# Fitting a minibinder to a DUF4309 protein

The binder covers a patch of strands on a DUF4309 domain-containing protein from Shimazuella, a surface rich in aromatic side chains and bordered by acidic loops. The binder has 74 residues in three helices. Nothing here is measured: the structures are predicted, and every outcome comes from scoring their interfaces.

Target: MEKICNGFHISSRFASTSLTTINTSHAAPNTKVVVSKHHQSHQQTIINIEKFASQGKTVNSENFGVHSKTEDIIKKWGKPDEGSDENWLYYSKRGMDIVAEKGKVVKIYSTDKSYYDITYKEVKRTLGKPIKEVKGQDGYYITYKAGKNTLEFGFYYNNEGTKPSTLAGLNVF

Starting binder: MKQLDAAIREFRRRLAEVRRGGPTPEALRELRVLLFRFGHYIKEHAKATGPESVAPYWPIYHEFAAELAALAAQ

This is the structural model for those sequences.
Amino acid sequence: MEKICNGFHISSRFASTSLTTINTSHAAPNTKVVVSKHHQSHQQTIINIEKFASQGKTVNSENFGVHSKTEDIIKKWGKPDEGSDENWLYYSKRGMDIVAEKGKVVKIYSTDKSYYDITYKEVKRTLGKPIKEVKGQDGYYITYKAGKNTLEFGFYYNNEGTKPSTLAGLNVF
Amino acid sequence: MKQLDAAIREFRRRLAEVRRGGPTPEALRELRVLLFRFGHYIKEHAKATGPESVAPYWPIYHEFAAELAALAAQ
Repeated sequence: MEKICNGFHISSRFASTSLTTINTSHAAPNTKVVVSKHHQSHQQTIINIEKFASQGKTVNSENFGVHSKTEDIIKKWGKPDEGSDENWLYYSKRGMDIVAEKGKVVKIYSTDKSYYDITYKEVKRTLGKPIKEVKGQDGYYITYKAGKNTLEFGFYYNNEGTKPSTLAGLNVF
Repeated sequence: MKQLDAAIREFRRRLAEVRRGGPTPEALRELRVLLFRFGHYIKEHAKATGPESVAPYWPIYHEFAAELAALAAQ
């Protein structure tokens, strides 16, 4: 597993979305540094994740969420990826894997570029003590209650395999 | 187990592509995402059908993890 933290695009000066025009002077030379729609801080992303989870959604599920009809998802997003069936709808290009029962969503697994480089420490600092923490073979998992739903974050391990490092994905259910 | 077998095929295909083209940070991140998703599917199937039904898949997961780590170390 590789850590990407380089010029980690977050410096503490990069603002939240509502005040973006002020915080960054531009990069000198070139305008390719245009506009970064990625100025959102990790803290704000984590808060948004919890807000969407309380609605049964993820940052990338649009208007779909837990209890949505799978037929509506297929109608809007199209045929799910190879390997899918009526109970498991795989949309890898969207970073979405959906578990369903009787035509209704029961769990959403989500990956998204906005999760990149968010750390275990940042999630706990933002959301407080989780209700559950579990070491798995593939990563470290912590769980929060989000309204009447459950939000489970999955983290990659560090290089030694002993501690959680960055956010890999999450489940809402 | 169609989803597990599909995840194995997808990881192998992408790994081969990355080896031919040379690993970049973005390609390695994509492989990590695929690997973690495979682990997620193993666990979901274990909940549905019991841990014994997926036991053969964990060695494959660890082989993929070792291959990814080796590729990242180049």

All mutations are in the binder. Each mutant is built on, and compared with, the best design so far.

## A to Q at position 6, V to Y at 33, F to T at 36

What comes of enlarging two side chains and shrinking another?

Prediction: The mutant scores far below the start. Q6 and Y33 gain contacts, but the binder shifts. F36, on helix 2, nestles among target Y141, G154, F155, Y156 and A168, whereas T36 reaches only Y109. Vacating that pocket is a likely cost.

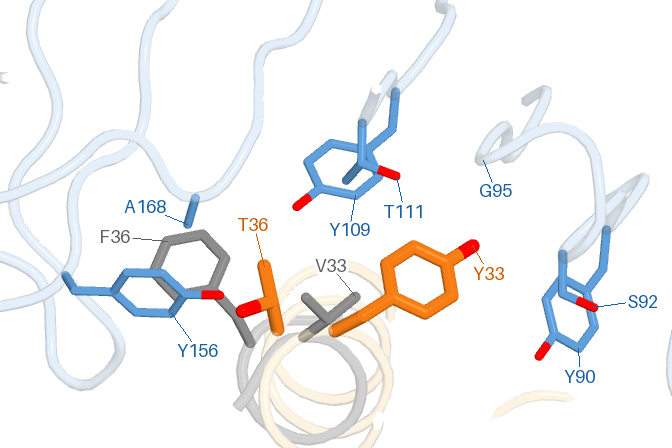
F to T at position 36 and V to Y at 33 (old gray, new orange), with target residues including Y109, T111 and Y156 (blue). Here and below, any dashes link polar atoms that lie close in one sampled model; the discussion ignores those that don't recur across predictions.

## A to V at position 6, K to D at 43, E to K at 44

Can two neighboring charges be reversed?

Prediction: The calculation strongly disfavors this. V6 rests against target E82 and G83, but D43 loses lysine's bonds to target D138 and Y141, and K44 cannot pair with target K107. The binder moves, plausibly because both charges now match their former partners.

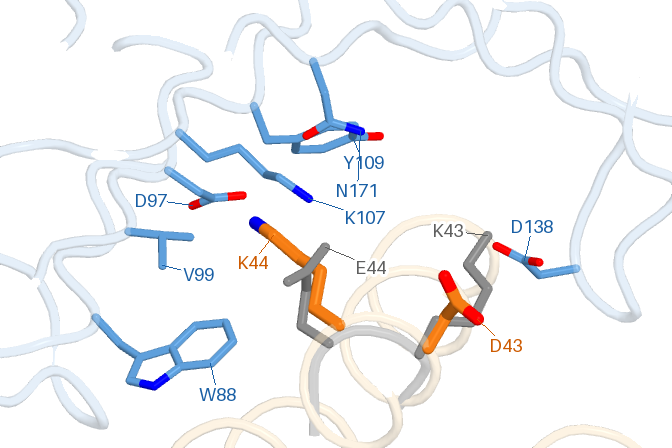
K to D at position 43 and E to K at 44, with target K107 and D138.

## V to Y at position 33, F to Y at 36, E to D at 44

How do two tyrosines and a shorter acid fare?

Prediction: The predicted effect is strongly negative. Y33 hydrogen-bonds to target M96 and D97, but in a shifted pose Y36 leaves most of phenylalanine's partners. D44 keeps its charge yet loses the salt bridge to target K107, perhaps for lack of reach.

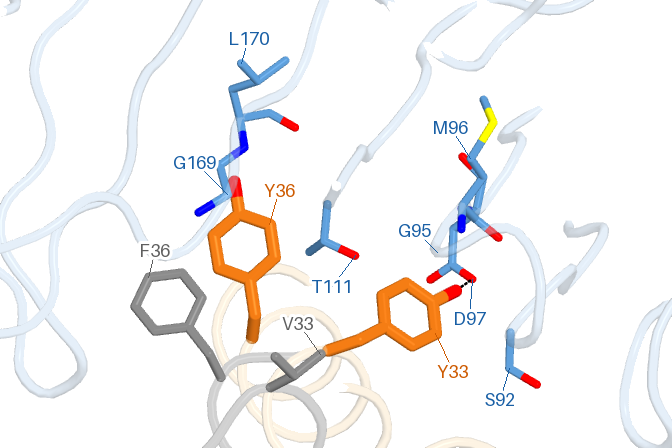
V to Y at position 33 and F to Y at 36, with target M96, D97 and L170.

## Y to H at position 61

Does a smaller ring suit helix 3?

Prediction: The mutant is superior by the score and becomes the best design so far. Both rings lie against target D138, so the contacts do not explain the gain.

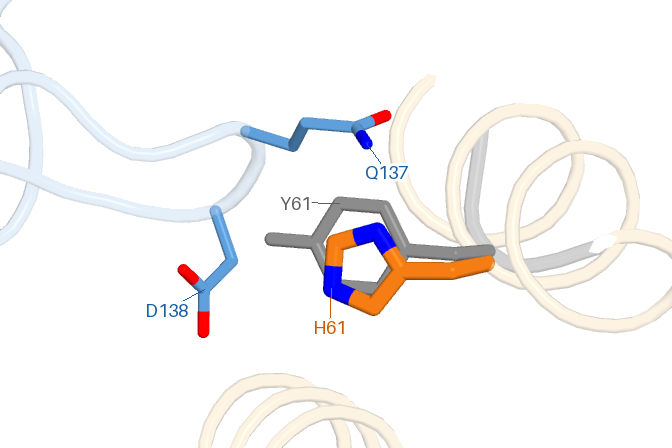
Y to H at position 61, with target Q137 and D138.

## H to F at position 40, Y to I at 41, A to S at 65

What happens when helix 2 becomes less polar?

Prediction: The calculation favors this mutant, and all three mutations carry forward. H40 touches target Y109, while F40 also reaches K107 and N171. I41 keeps target Y90 but gives up tyrosine's hydrogen bond to D97, and S65 makes no lasting contact. Broader packing by F40 may be responsible, though it is not tested alone.

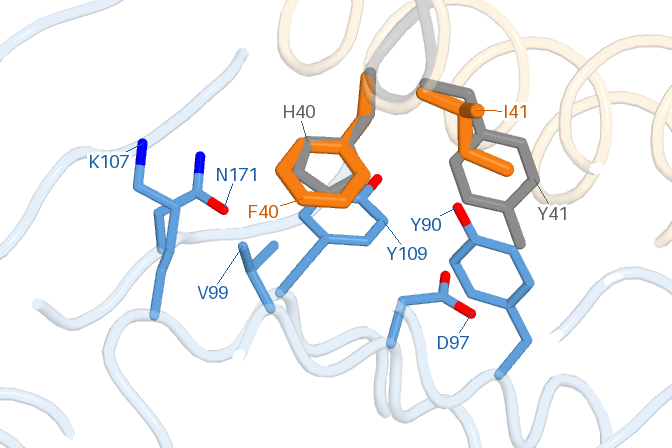
H to F at position 40 and Y to I at 41, with target Y90, K107 and Y109.

## A to Y at position 6, V to L at 33, F to T at 36

Can bulk elsewhere stand in for the ring at 36?

Prediction: These mutations are predicted to diminish binding sharply. Y6 adds target G83 and L33 keeps T111, but T36 again abandons the pocket around target Y141 and Y156, the probable cause.

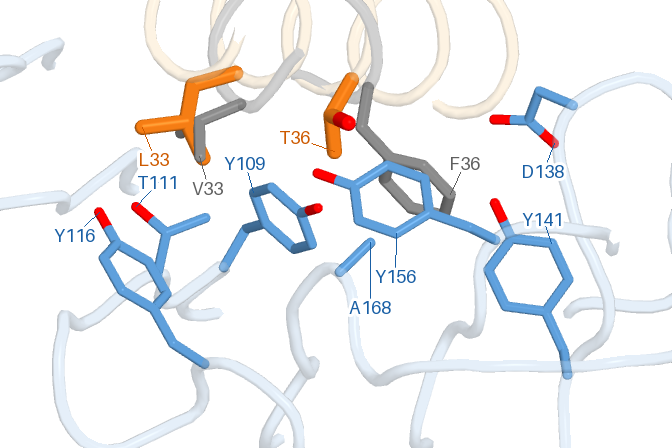
F to T at position 36 and V to L at 33, with target T111, Y141 and Y156.

## A to K at position 6, I to L at 41, E to L at 44

How does the interface take a lysine and two leucines?

Prediction: The mutant is far inferior by the score. K6 only grazes target D81, and L41 keeps Y90. L44 touches target W88 and V99, which seemingly cannot compensate for losing the K107 salt bridge.

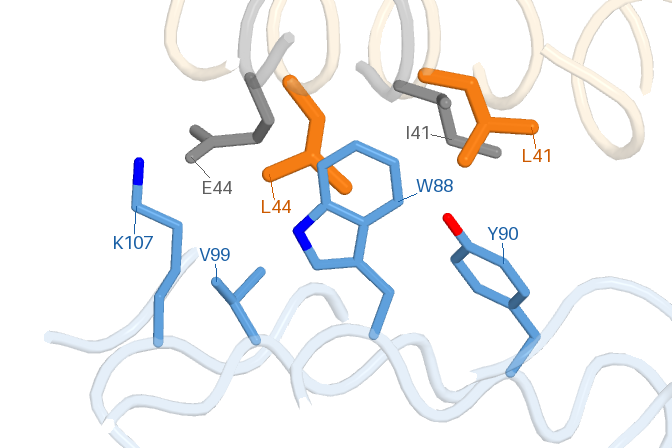
E to L at position 44 and I to L at 41, with target W88, Y90 and K107.

## R to V at position 32, E to L at 44, K to R at 47

What if helix 2 sheds two charges?

Prediction: This set is heavily disfavored. Beforehand, R32 lies on target Y156, and E44 pairs with target K107, close to binder K47. The mutant has no reliable modelled placement, so its contacts cannot be read.

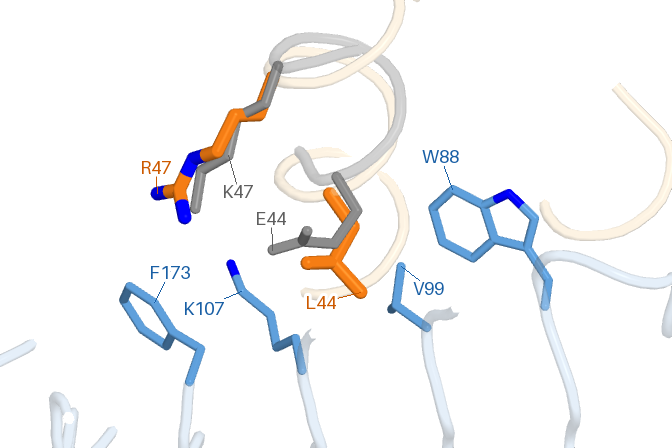
E to L at position 44 and K to R at 47, with target W88 and K107.

## F to Y at position 36

How much does one hydroxyl matter?

Prediction: The mutant scores far below the best design so far. Y36 keeps the pocket contacts and adds hydrogen bonds to target Y141 and the F155 backbone, so no lost contact explains it. Burying a polar group may cost more than those bonds repay.

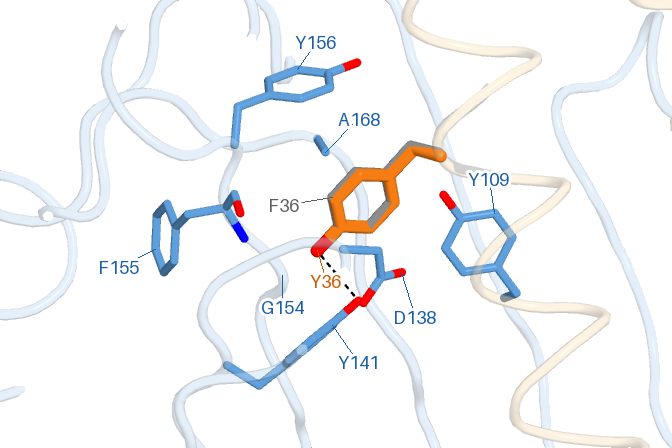
F to Y at position 36, with target Y141, F155 and Y156.

## R to Y at position 32

Does a ring here change anything?

Prediction: The score is essentially unchanged, and R32 stays. Y32 keeps target Y156 and adds C5 and N6, apparently to little effect.

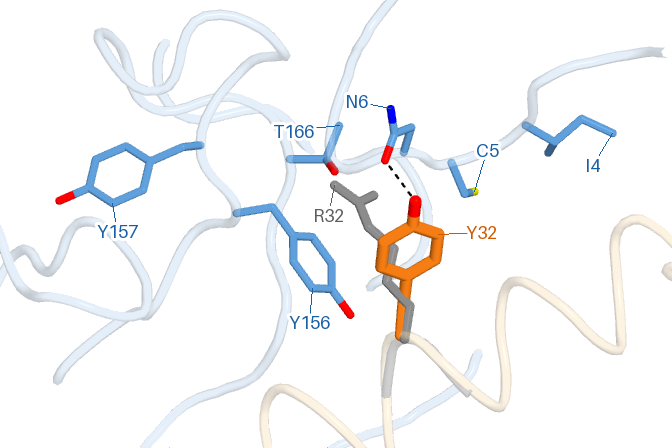
R to Y at position 32, with target C5, N6 and Y156.

## A to R at position 6, R to E at 9, E to A at 44

What follows from rearranging these charges?

Prediction: A large negative effect is predicted. On helix 1, R6 takes over the salt bridge from R9 to target E82, while E9 makes no stable contact. A44 keeps target W88 but loses K107, the likelier penalty.

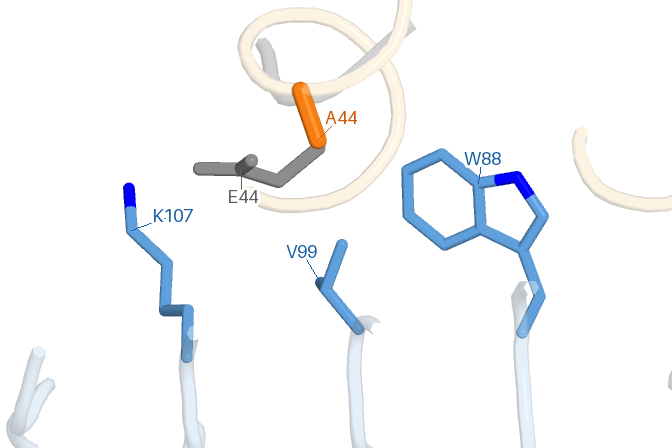
E to A at position 44, with target W88, V99 and K107.

## R to A at position 32, V to T at 33, H to E at 62

How does trimming position 32 fare alongside two polar substitutions?

Prediction: The trio is predicted to boost binding and carries forward. A32 keeps target Y156 and adds F14, T33 retains T111, and E62 exchanges a glancing contact with Q137 for I4. Binder L35, F36 and H61 gain target I10. Alanine may make room for the target's N-terminal segment, but no mutation is isolated.

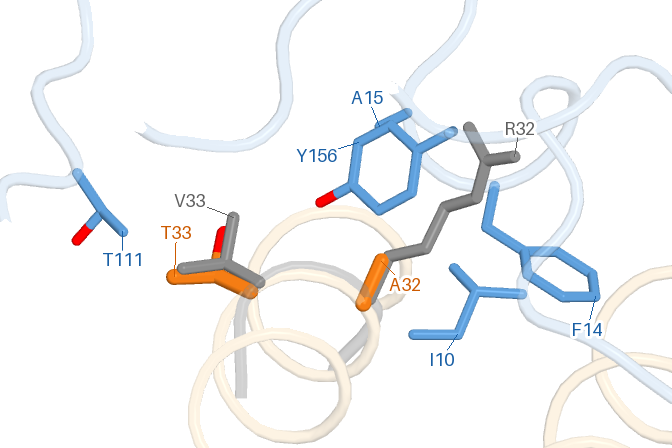
R to A at position 32 and V to T at 33, old binder overlaid on the new pose, with target I10, F14 and Y156.

## R to Y at position 29, R to Y at 37, L to K at 68

Can tyrosines do the work of arginines?

Prediction: The calculation strongly disfavors the mutant. On helix 2, Y29 loses arginine's bonds to target F14, A15 and D117, and Y37 trades the D97 salt bridge for a hydrogen bond. On helix 3, K68 loses leucine's contact with target F14. The pose moves, and any of these losses could contribute.

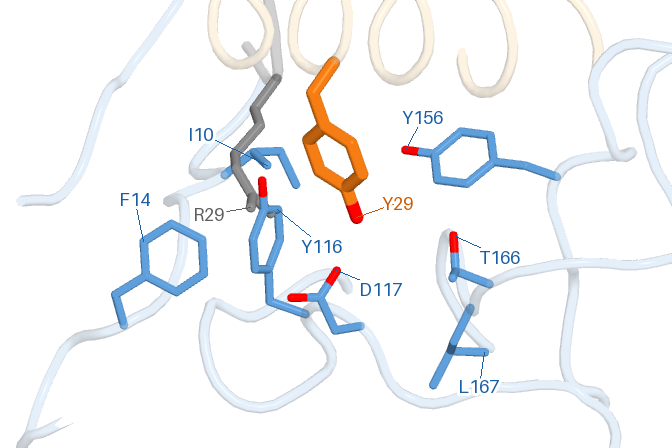
R to Y at position 29, with target F14, Y116 and D117.

## R to I at position 9

Does helix 1 need this charge?

Prediction: The predicted effect is neutral, and R9 stays. I9 loses the salt bridge to target E82, suggesting that this pair contributes little.

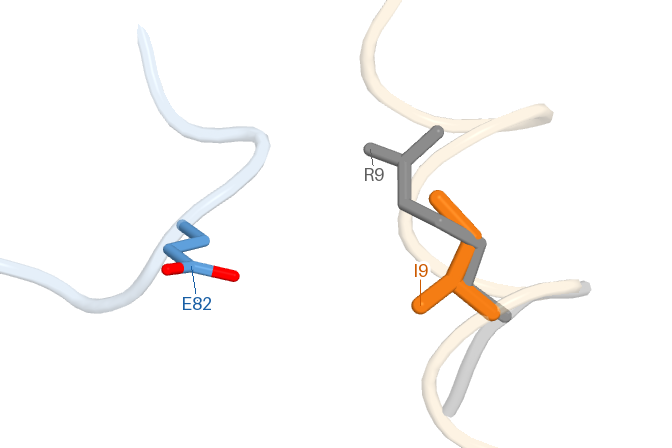
R to I at position 9, with target E82.

## S to A at position 53, H to F at 61, E to H at 62

How sensitive is helix 3 to these swaps?

Prediction: The mutant scores about level and is not kept. Neither residue at 53 holds a target contact. F61 keeps target D138 but loses I10, while H62 exchanges I4 for a hydrogen bond to Q137, changes that may offset each other.

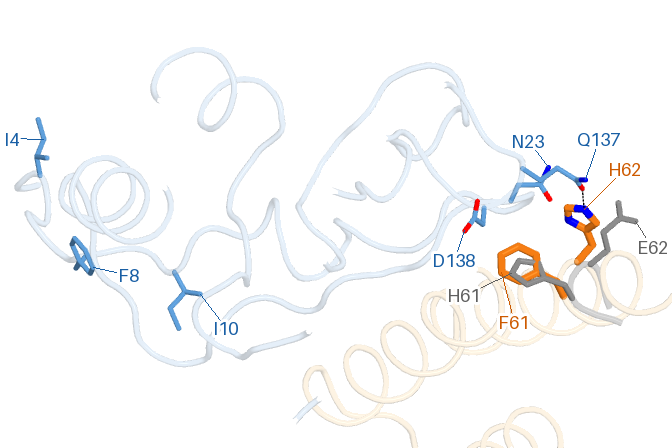
H to F at position 61 and E to H at 62, with target I4, I10, Q137 and D138.

## What the predictions favor

The best design overall scores far above the start and carries A32, T33, F40, I41, H61, E62 and S65.

Final binder: MKQLDAAIREFRRRLAEVRRGGPTPEALRELATLLFRFGFIIKEHAKATGPESVAPYWPIHEEFSAELAALAAQ

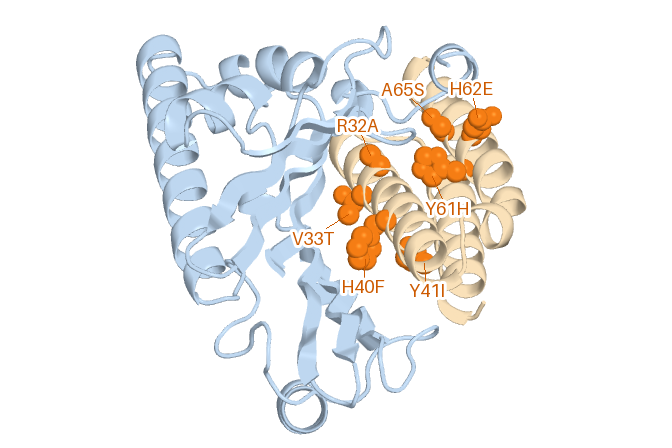
The final complex, with the target pale blue, the binder pale orange and side chains changed from the start as orange spheres.

Helix 2 carries the modelled interface. The predictions favor phenylalanine at 36, in the pocket around target Y141 and Y156, and glutamate at 44, facing target K107. Every replacement at either position scores far lower, although those at 44 always come with other mutations.

With less certainty, they favor keeping binder R29, R37 and K43 opposite target D117, D97 and D138. Nonpolar F40 and I41 suit the strands, A32 and L68 meet target F14, and histidine is preferred to tyrosine at 61. Positions 9 and 32 tolerate some change.

Avoid shrinking F36 or adding a hydroxyl to it, breaking the pairing at 44, and assuming that extra contacts mean stronger predicted binding.